Side-chain preferences of a nanobody at the surface of a Chloroflexota cupin domain

A lysine stands out at this site on the cupin type-2 domain-containing protein from Chloroflexota, bringing a positive charge to a set of strands and loops that also carries acidic and hydrophobic side chains. The binder examined against it was a nanobody. All structures and binding effects described here were computed, and none was measured.

Target sequence: MTILNKKDPEILGPGVERHEIVSGDTGADSLSVAEVNVDSDSTVPTHLHPTEEAMVITEGQLEAVIGDQVVSVSAGQTVYAPAGVKHGFKNISGSKASILAIFPTGKVERTLVD

Starting nanobody sequence: QVQLVESGGGLVQAGGSLRLSCAASGIILRDLINAWYRQDPGKQRALVARIAVDGFIVYDDSVKGRFTISRDNAKNTVHLQMNSLKPEDTAVYYCNAFNLRRNRDYWGQGTQVTVSS

Residues are numbered sequentially along each chain, without an antibody numbering scheme. In the starting model, the target's lysine, Lys90, touched binder residues from all three CDR loops. The nanobody's framework met target Asp41, CDR2 lay along Glu63 and Ile92, and CDR3 reached Thr46, Val65 and Phe89. Each mutant was compared with the parent, meaning the best design up to that point.

(1) F98Y, in CDR3, left predicted affinity about the same. Phe98 had packed against target Thr43 and Lys90, whereas tyrosine kept only the Thr43 contact. The added hydroxyl found no hydrogen-bond partner on the target, and the parent was retained.

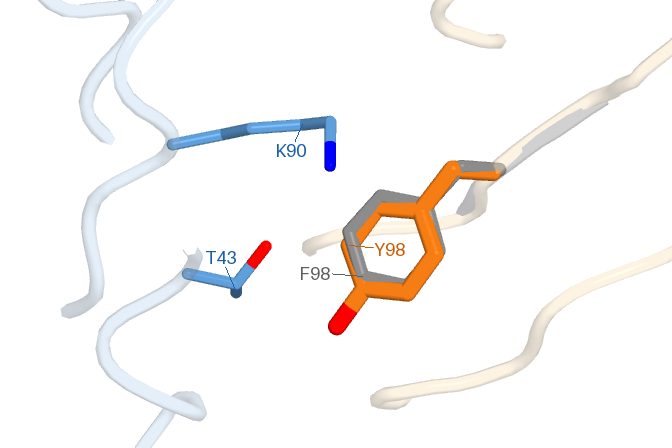
F98Y beside target Thr43 and Lys90, with the old side chain in gray, the new one in orange and target residues in blue. Here and below, any dashes link polar atoms that lie close in one sampled model; the text goes by what most predictions agree on, which may be fewer bonds.

(2) With R101L, also in CDR3, computed binding was essentially unchanged. Arginine had lain against target Val65 and Val70 and hydrogen-bonded to the backbone of Asp68. Leucine touched all three without that bond, suggesting that the charged tip of arginine contributed little overall. The edit was not kept.

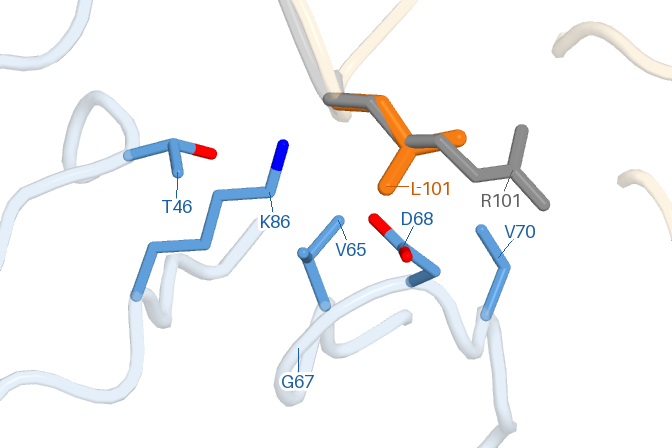
R101L with target Val65, Asp68 and Val70.

(3) The CDR2 mutant V53K came out level with the parent in the prediction and was set aside. Valine had packed on target Glu63 and Val70, with its backbone hydrogen-bonded to Glu63. Lysine kept only the Val70 contact and formed no salt bridge. Elsewhere, binder Arg50 gained a hydrogen bond to the backbone of target Ile92, and the like-charge approaches of Arg50 to target Lys90 and binder Asp54 to Glu63 disappeared. Gains and losses may have cancelled.

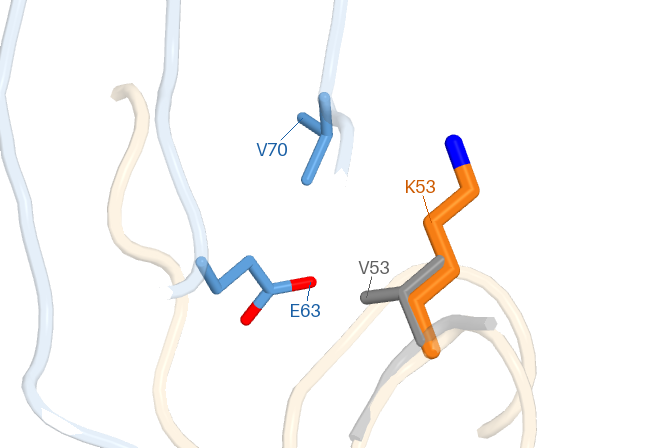
V53K with target Glu63 and Val70.

(4) L100F, in CDR3, lowered predicted affinity. Leu100 had nestled among target Ala64, Val65, Gly88 and Phe89 while its backbone bonded to Thr46. The mutant could not be placed reliably on the target and was dropped. A rigid aromatic ring may fit this hydrophobic patch less well than a branched aliphatic chain.

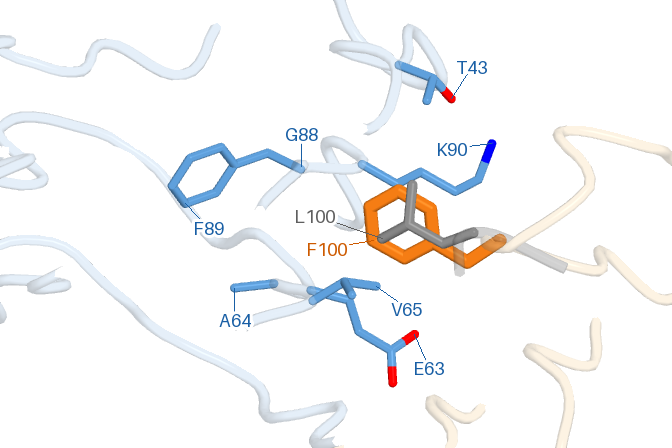
L100F among target Ala64, Val65, Gly88 and Phe89.

(5) The calculation disfavored I33P, in CDR1, and the parent stood. Isoleucine had rested against target Glu63 and Lys90, but no dependable binding arrangement emerged with proline. Proline restricts the backbone and removes its amide hydrogen, which could have disturbed the local fold.

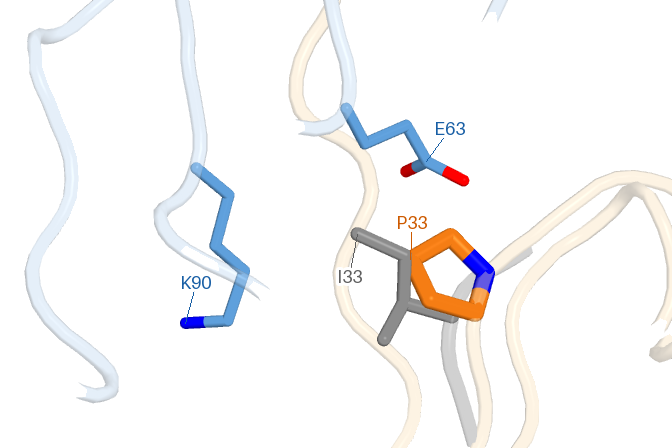
I33P near target Glu63 and Lys90.

(6) A52V, in CDR2, made little difference to the modelled interaction and was not adopted. Valine kept alanine's contact with target Ile92 and also reached Glu63, while binder Asp54 gained a hydrogen bond to the backbone of Ser72. However, binder Leu47 and Arg50 stopped packing on target Asp41, and binder Val58 left Ser93. The added bulk apparently traded one set of contacts for another.

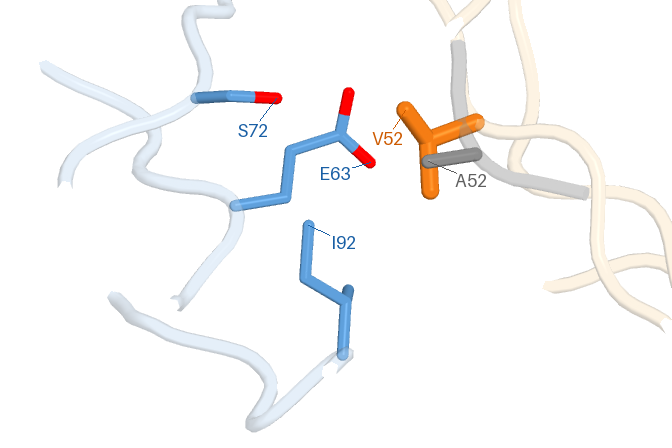
A52V with target Glu63 and Ile92.

(7) I33H, in CDR1, came out behind in the prediction and was discarded. With histidine replacing the isoleucine that touched target Glu63 and Lys90, the position of the nanobody became uncertain. A broad, rigid ring may be hard to accommodate beside these charged side chains.

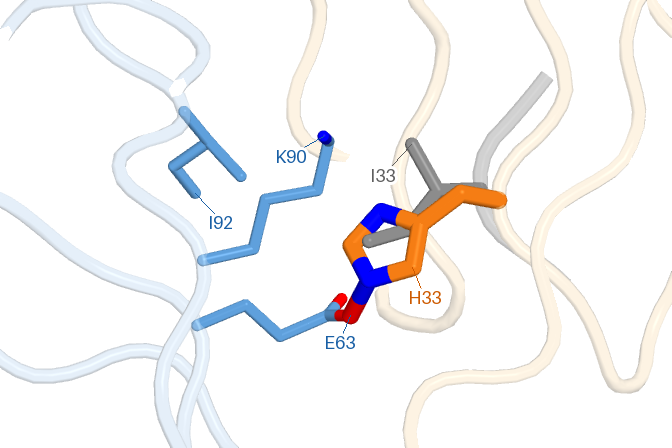
I33H near target Glu63, Lys90 and Ile92.

(8) Computed binding went down with the CDR3 edit L100A, so leucine stayed. No reliable complex was obtained, but a methyl group would be expected to lose much of leucine's packing around target Val65 and Phe89. Together with L100F, this suggested that the patch selects for size and shape as well as hydrophobicity.

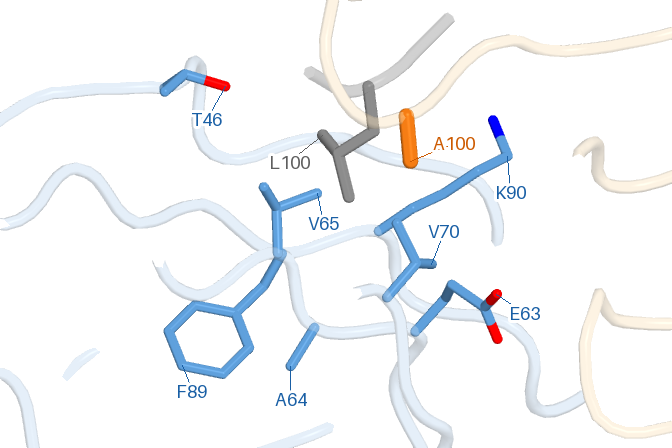
L100A with target Thr46, Ala64, Val65 and Phe89.

(9) F56I/R101G, spanning CDR2 and CDR3, raised predicted affinity and became the parent. Phe56 had packed on target Gln61 and Ile92, whereas isoleucine only grazed these and Ser72. Gly101 gave up arginine's contacts with target Val65, Asp68 and Val70 and made a backbone hydrogen bond to Lys86, perhaps helped by the flexibility of glycine. Binder Arg50 also gained a bond to the backbone of target Ile92. Neither edit was tested alone, so the gain belongs to the pair.

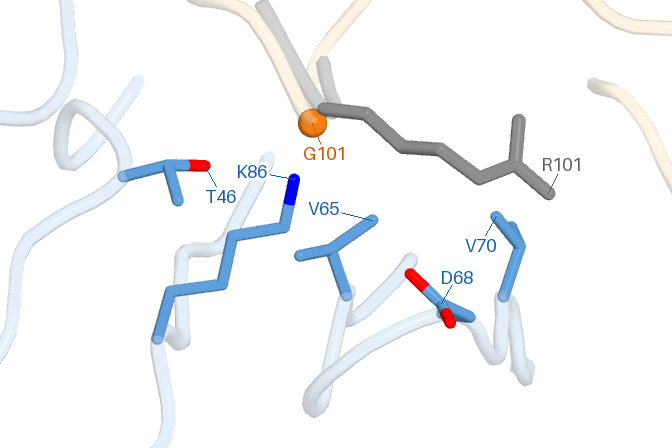
The R101G edit with target Val65, Asp68, Val70 and Lys86.

(10) I56D, in CDR2, was neither favored nor disfavored by the calculation, and isoleucine remained. Aspartate exchanged light contacts with target Gln61, Ser72 and Ile92 for a hydrogen bond to Gln61. Acceptance of such different side chains suggested a permissive position.

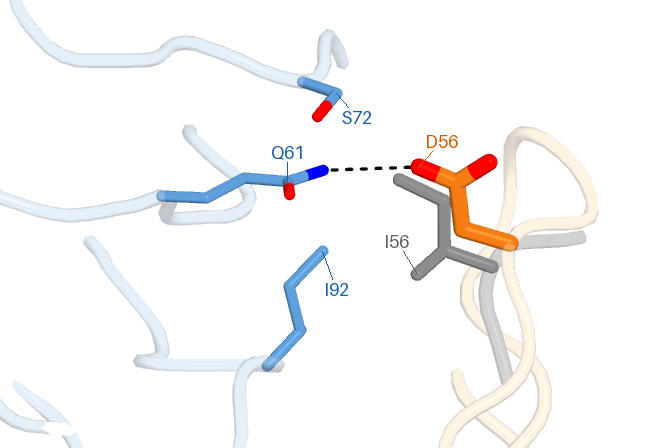
I56D with target Gln61, Ser72 and Ile92.

(11) The modelled interaction grew stronger with D54A, in CDR2, and the edit was carried forward. Asp54 had hydrogen-bonded to target Ser72 but placed its negative charge close to Glu63. Alanine removed both features and bonded to Glu63 through its backbone. Binder Ile56 settled against target Ile92, while framework Tyr37 lost its packing on Asp41. Replacing a repulsion with a backbone bond plausibly outweighed the losses.

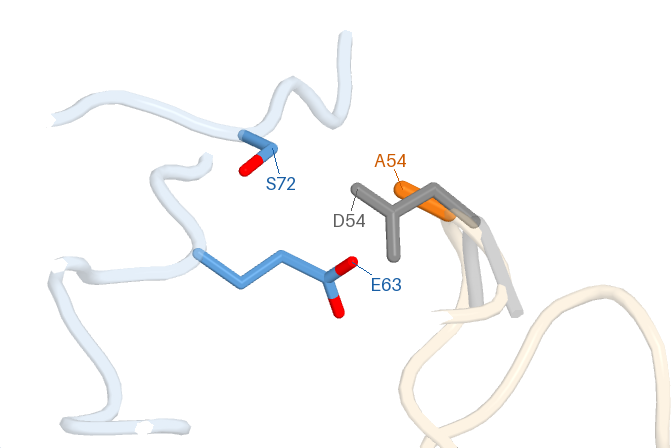
D54A with target Glu63 and Ser72.

(12) For F98R, in CDR3, predicted affinity was far lower, and the edit was rejected. Phenylalanine had packed on target Thr43 and Lys90, while the arginine mutant yielded no trustworthy complex. Repulsion is a likely cause, since it would bring another positive charge toward Lys90, which already had binder Arg50 nearby.

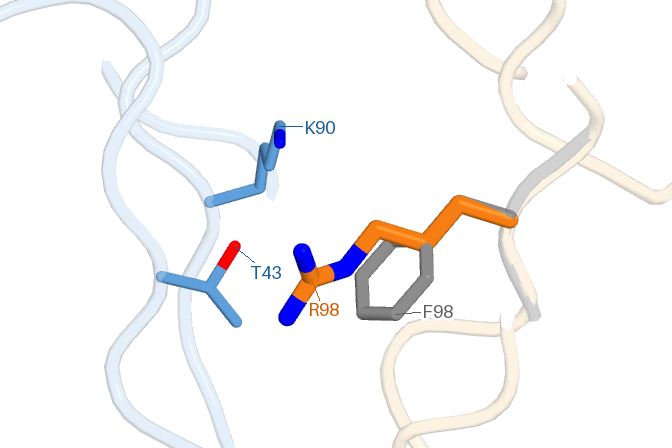
F98R laid onto the parent's pose, beside target Thr43 and Lys90.

(13) R50N/L100F, in CDR2 and CDR3, fell far behind in the prediction and was not kept. Arg50 had formed a salt bridge with target Asp41, bonded to the backbone of Asn91 and Ile92, and packed on Ile92, though it lay close to Lys90. The shorter, neutral asparagine cannot form that bridge, and phenylalanine again replaced the leucine seated by target Val65 and Phe89. The mutant had no well-defined placement. Because L100F alone had been disfavored in an earlier parent, the cost of R50N could not be separated.

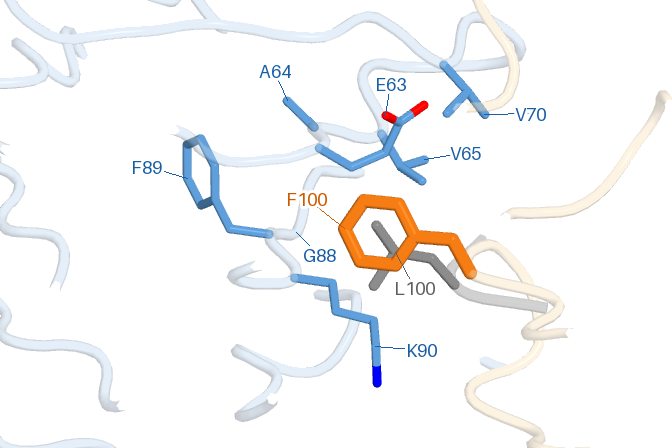
The L100F edit with target Val65, Gly88, Phe89 and Lys90.

(14) N103K, in CDR3, sent computed binding sharply down, and asparagine was retained. Asn103 had packed on target Pro45 and Thr46 and hydrogen-bonded to the backbone of Thr46 and Val113. The lysine mutant's docking was unresolved. A compact amide can both donate and accept hydrogen bonds, a role that a long, charged donor probably could not fill here.

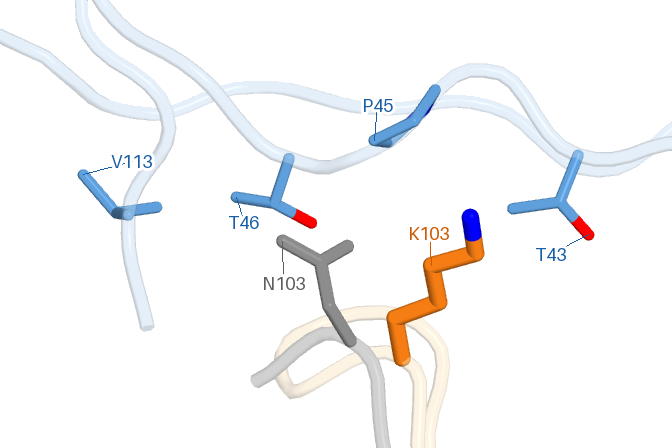
N103K with target Pro45, Thr46 and Val113.

(15) The calculation favored F98L, in CDR3, which passed into the parent. Leucine kept phenylalanine's contact with target Lys90 but lost that with Thr43. Binder Tyr37 regained its packing on target Asp41, and binder Leu100 lost touch with Ala64. A smaller, uncharged side chain may sit more easily along the hydrocarbon part of the lysine, although the contacts alone did not clearly explain the gain.

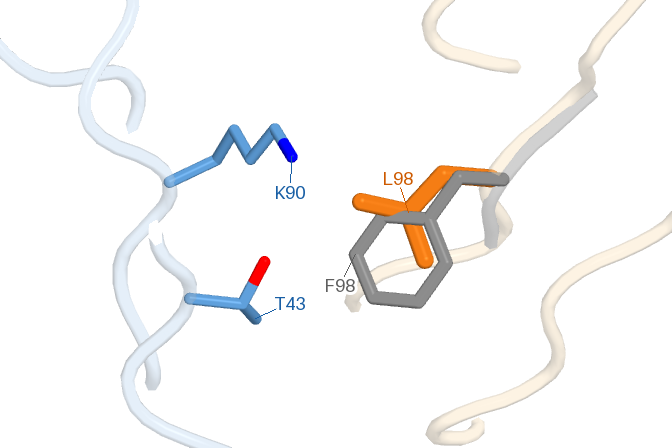
F98L with target Thr43 and Lys90.

(16) I33S, in CDR1, came out ahead in the prediction and was adopted. In this parent isoleucine packed only on target Lys90, whereas serine merely brushed Glu63. Binder Val58 came to rest on target Ile92, while binder Arg50 lost its packing and hydrogen bond there. No new bond accounted for the result. A small polar residue may ease crowding without the ring of histidine or the backbone constraint of proline, although those were tested in an earlier parent.

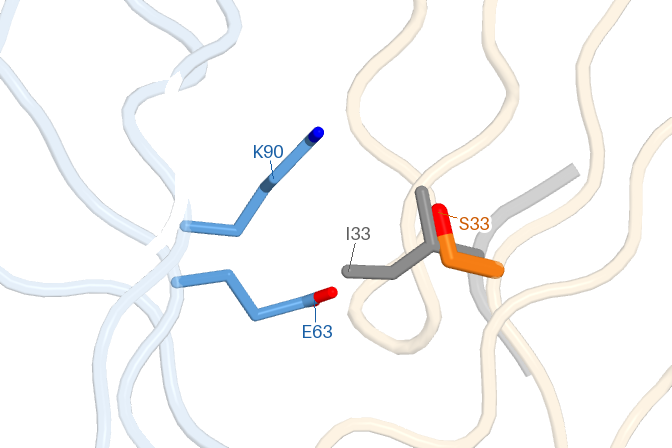
I33S with target Glu63 and Lys90.

(17) Predicted affinity held steady with R30K, in CDR1, and the parent was unchanged. Neither arginine nor lysine made a persistent contact with the target, and the exchange preserved the charge.

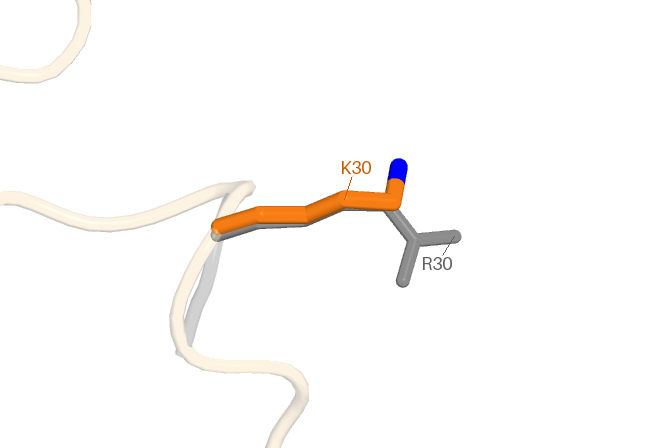
R30K, with no target residue close enough to be drawn.

(18) I57T/R102K, in CDR2 and CDR3, left the modelled interaction about as strong as before and was not taken up. Position 57 had no lasting target contact in either form. Arg102 had skimmed target Val113 and Asp114, and lysine skimmed only Asp114. Binder Ala54 also lost its backbone bond to target Glu63, with no evident net cost.

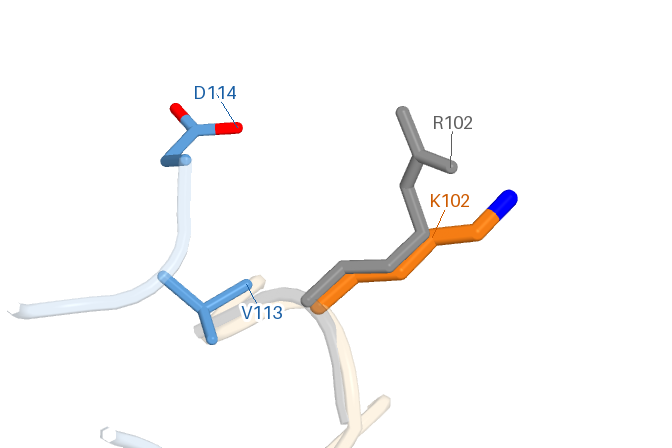
The R102K edit with target Val113 and Asp114.

(19) L100E, in CDR3, was strongly disfavored by the calculation and was discarded. Leucine had packed on target Val65, Gly88 and Phe89, with its backbone bonded to Thr46, whereas glutamate gave no credible bound arrangement. Pressing a carboxylate into this nonpolar patch would probably strip away its water with little compensation.

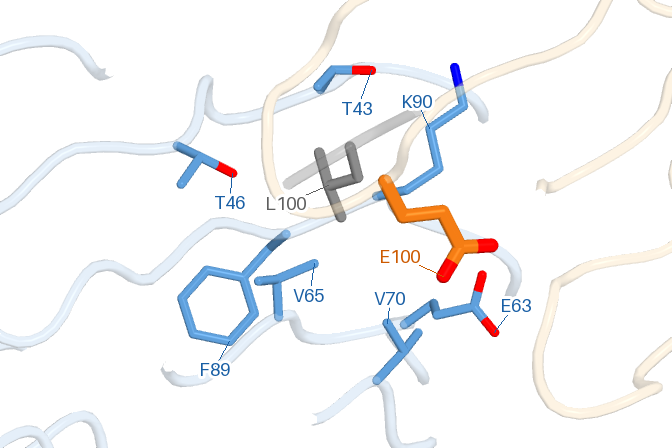
L100E laid onto the parent's pose, near target Thr46, Glu63, Val65 and Phe89.

The best design overall was mutant 16, carrying I33S/D54A/F56I/F98L/R101G. Its predicted affinity was far higher than that of the starting nanobody, and its interface was modelled with confidence.

Final nanobody sequence: QVQLVESGGGLVQAGGSLRLSCAASGIILRDLSNAWYRQDPGKQRALVARIAVAGIIVYDDSVKGRFTISRDNAKNTVHLQMNSLKPEDTAVYYCNALNLGRNRDYWGQGTQVTVSS

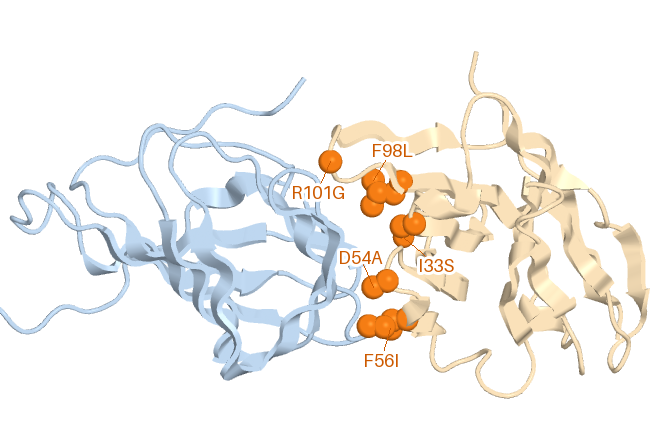
The final complex, with the target in pale blue, the binder in pale orange and side chains that differ from the start as orange spheres.

The predictions favor a binder anchored through CDR3, with leucine at position 100 against target Val65, Gly88 and Phe89, and asparagine at 103 bonding to the backbone of Thr46 and Val113. Beside target Lys90 they favor a moderate aliphatic side chain at binder position 98 and a small polar one at 33. Near target Glu63 they favor a small neutral residue at binder position 54, with the backbone of 53 and 54 available for hydrogen bonding. Binder Tyr37, Leu47 and Arg50 held target Asp41 in the final model, though none was tested alone. Gly101, bonded to target Lys86, and Ile56, which joined binder Val58 on target Ile92, were favored only as a pair. The predictions argue against aromatic, very small or acidic residues at binder position 100, positive charge at 98, lysine at 103, proline or histidine at 33, and an acid facing target Glu63.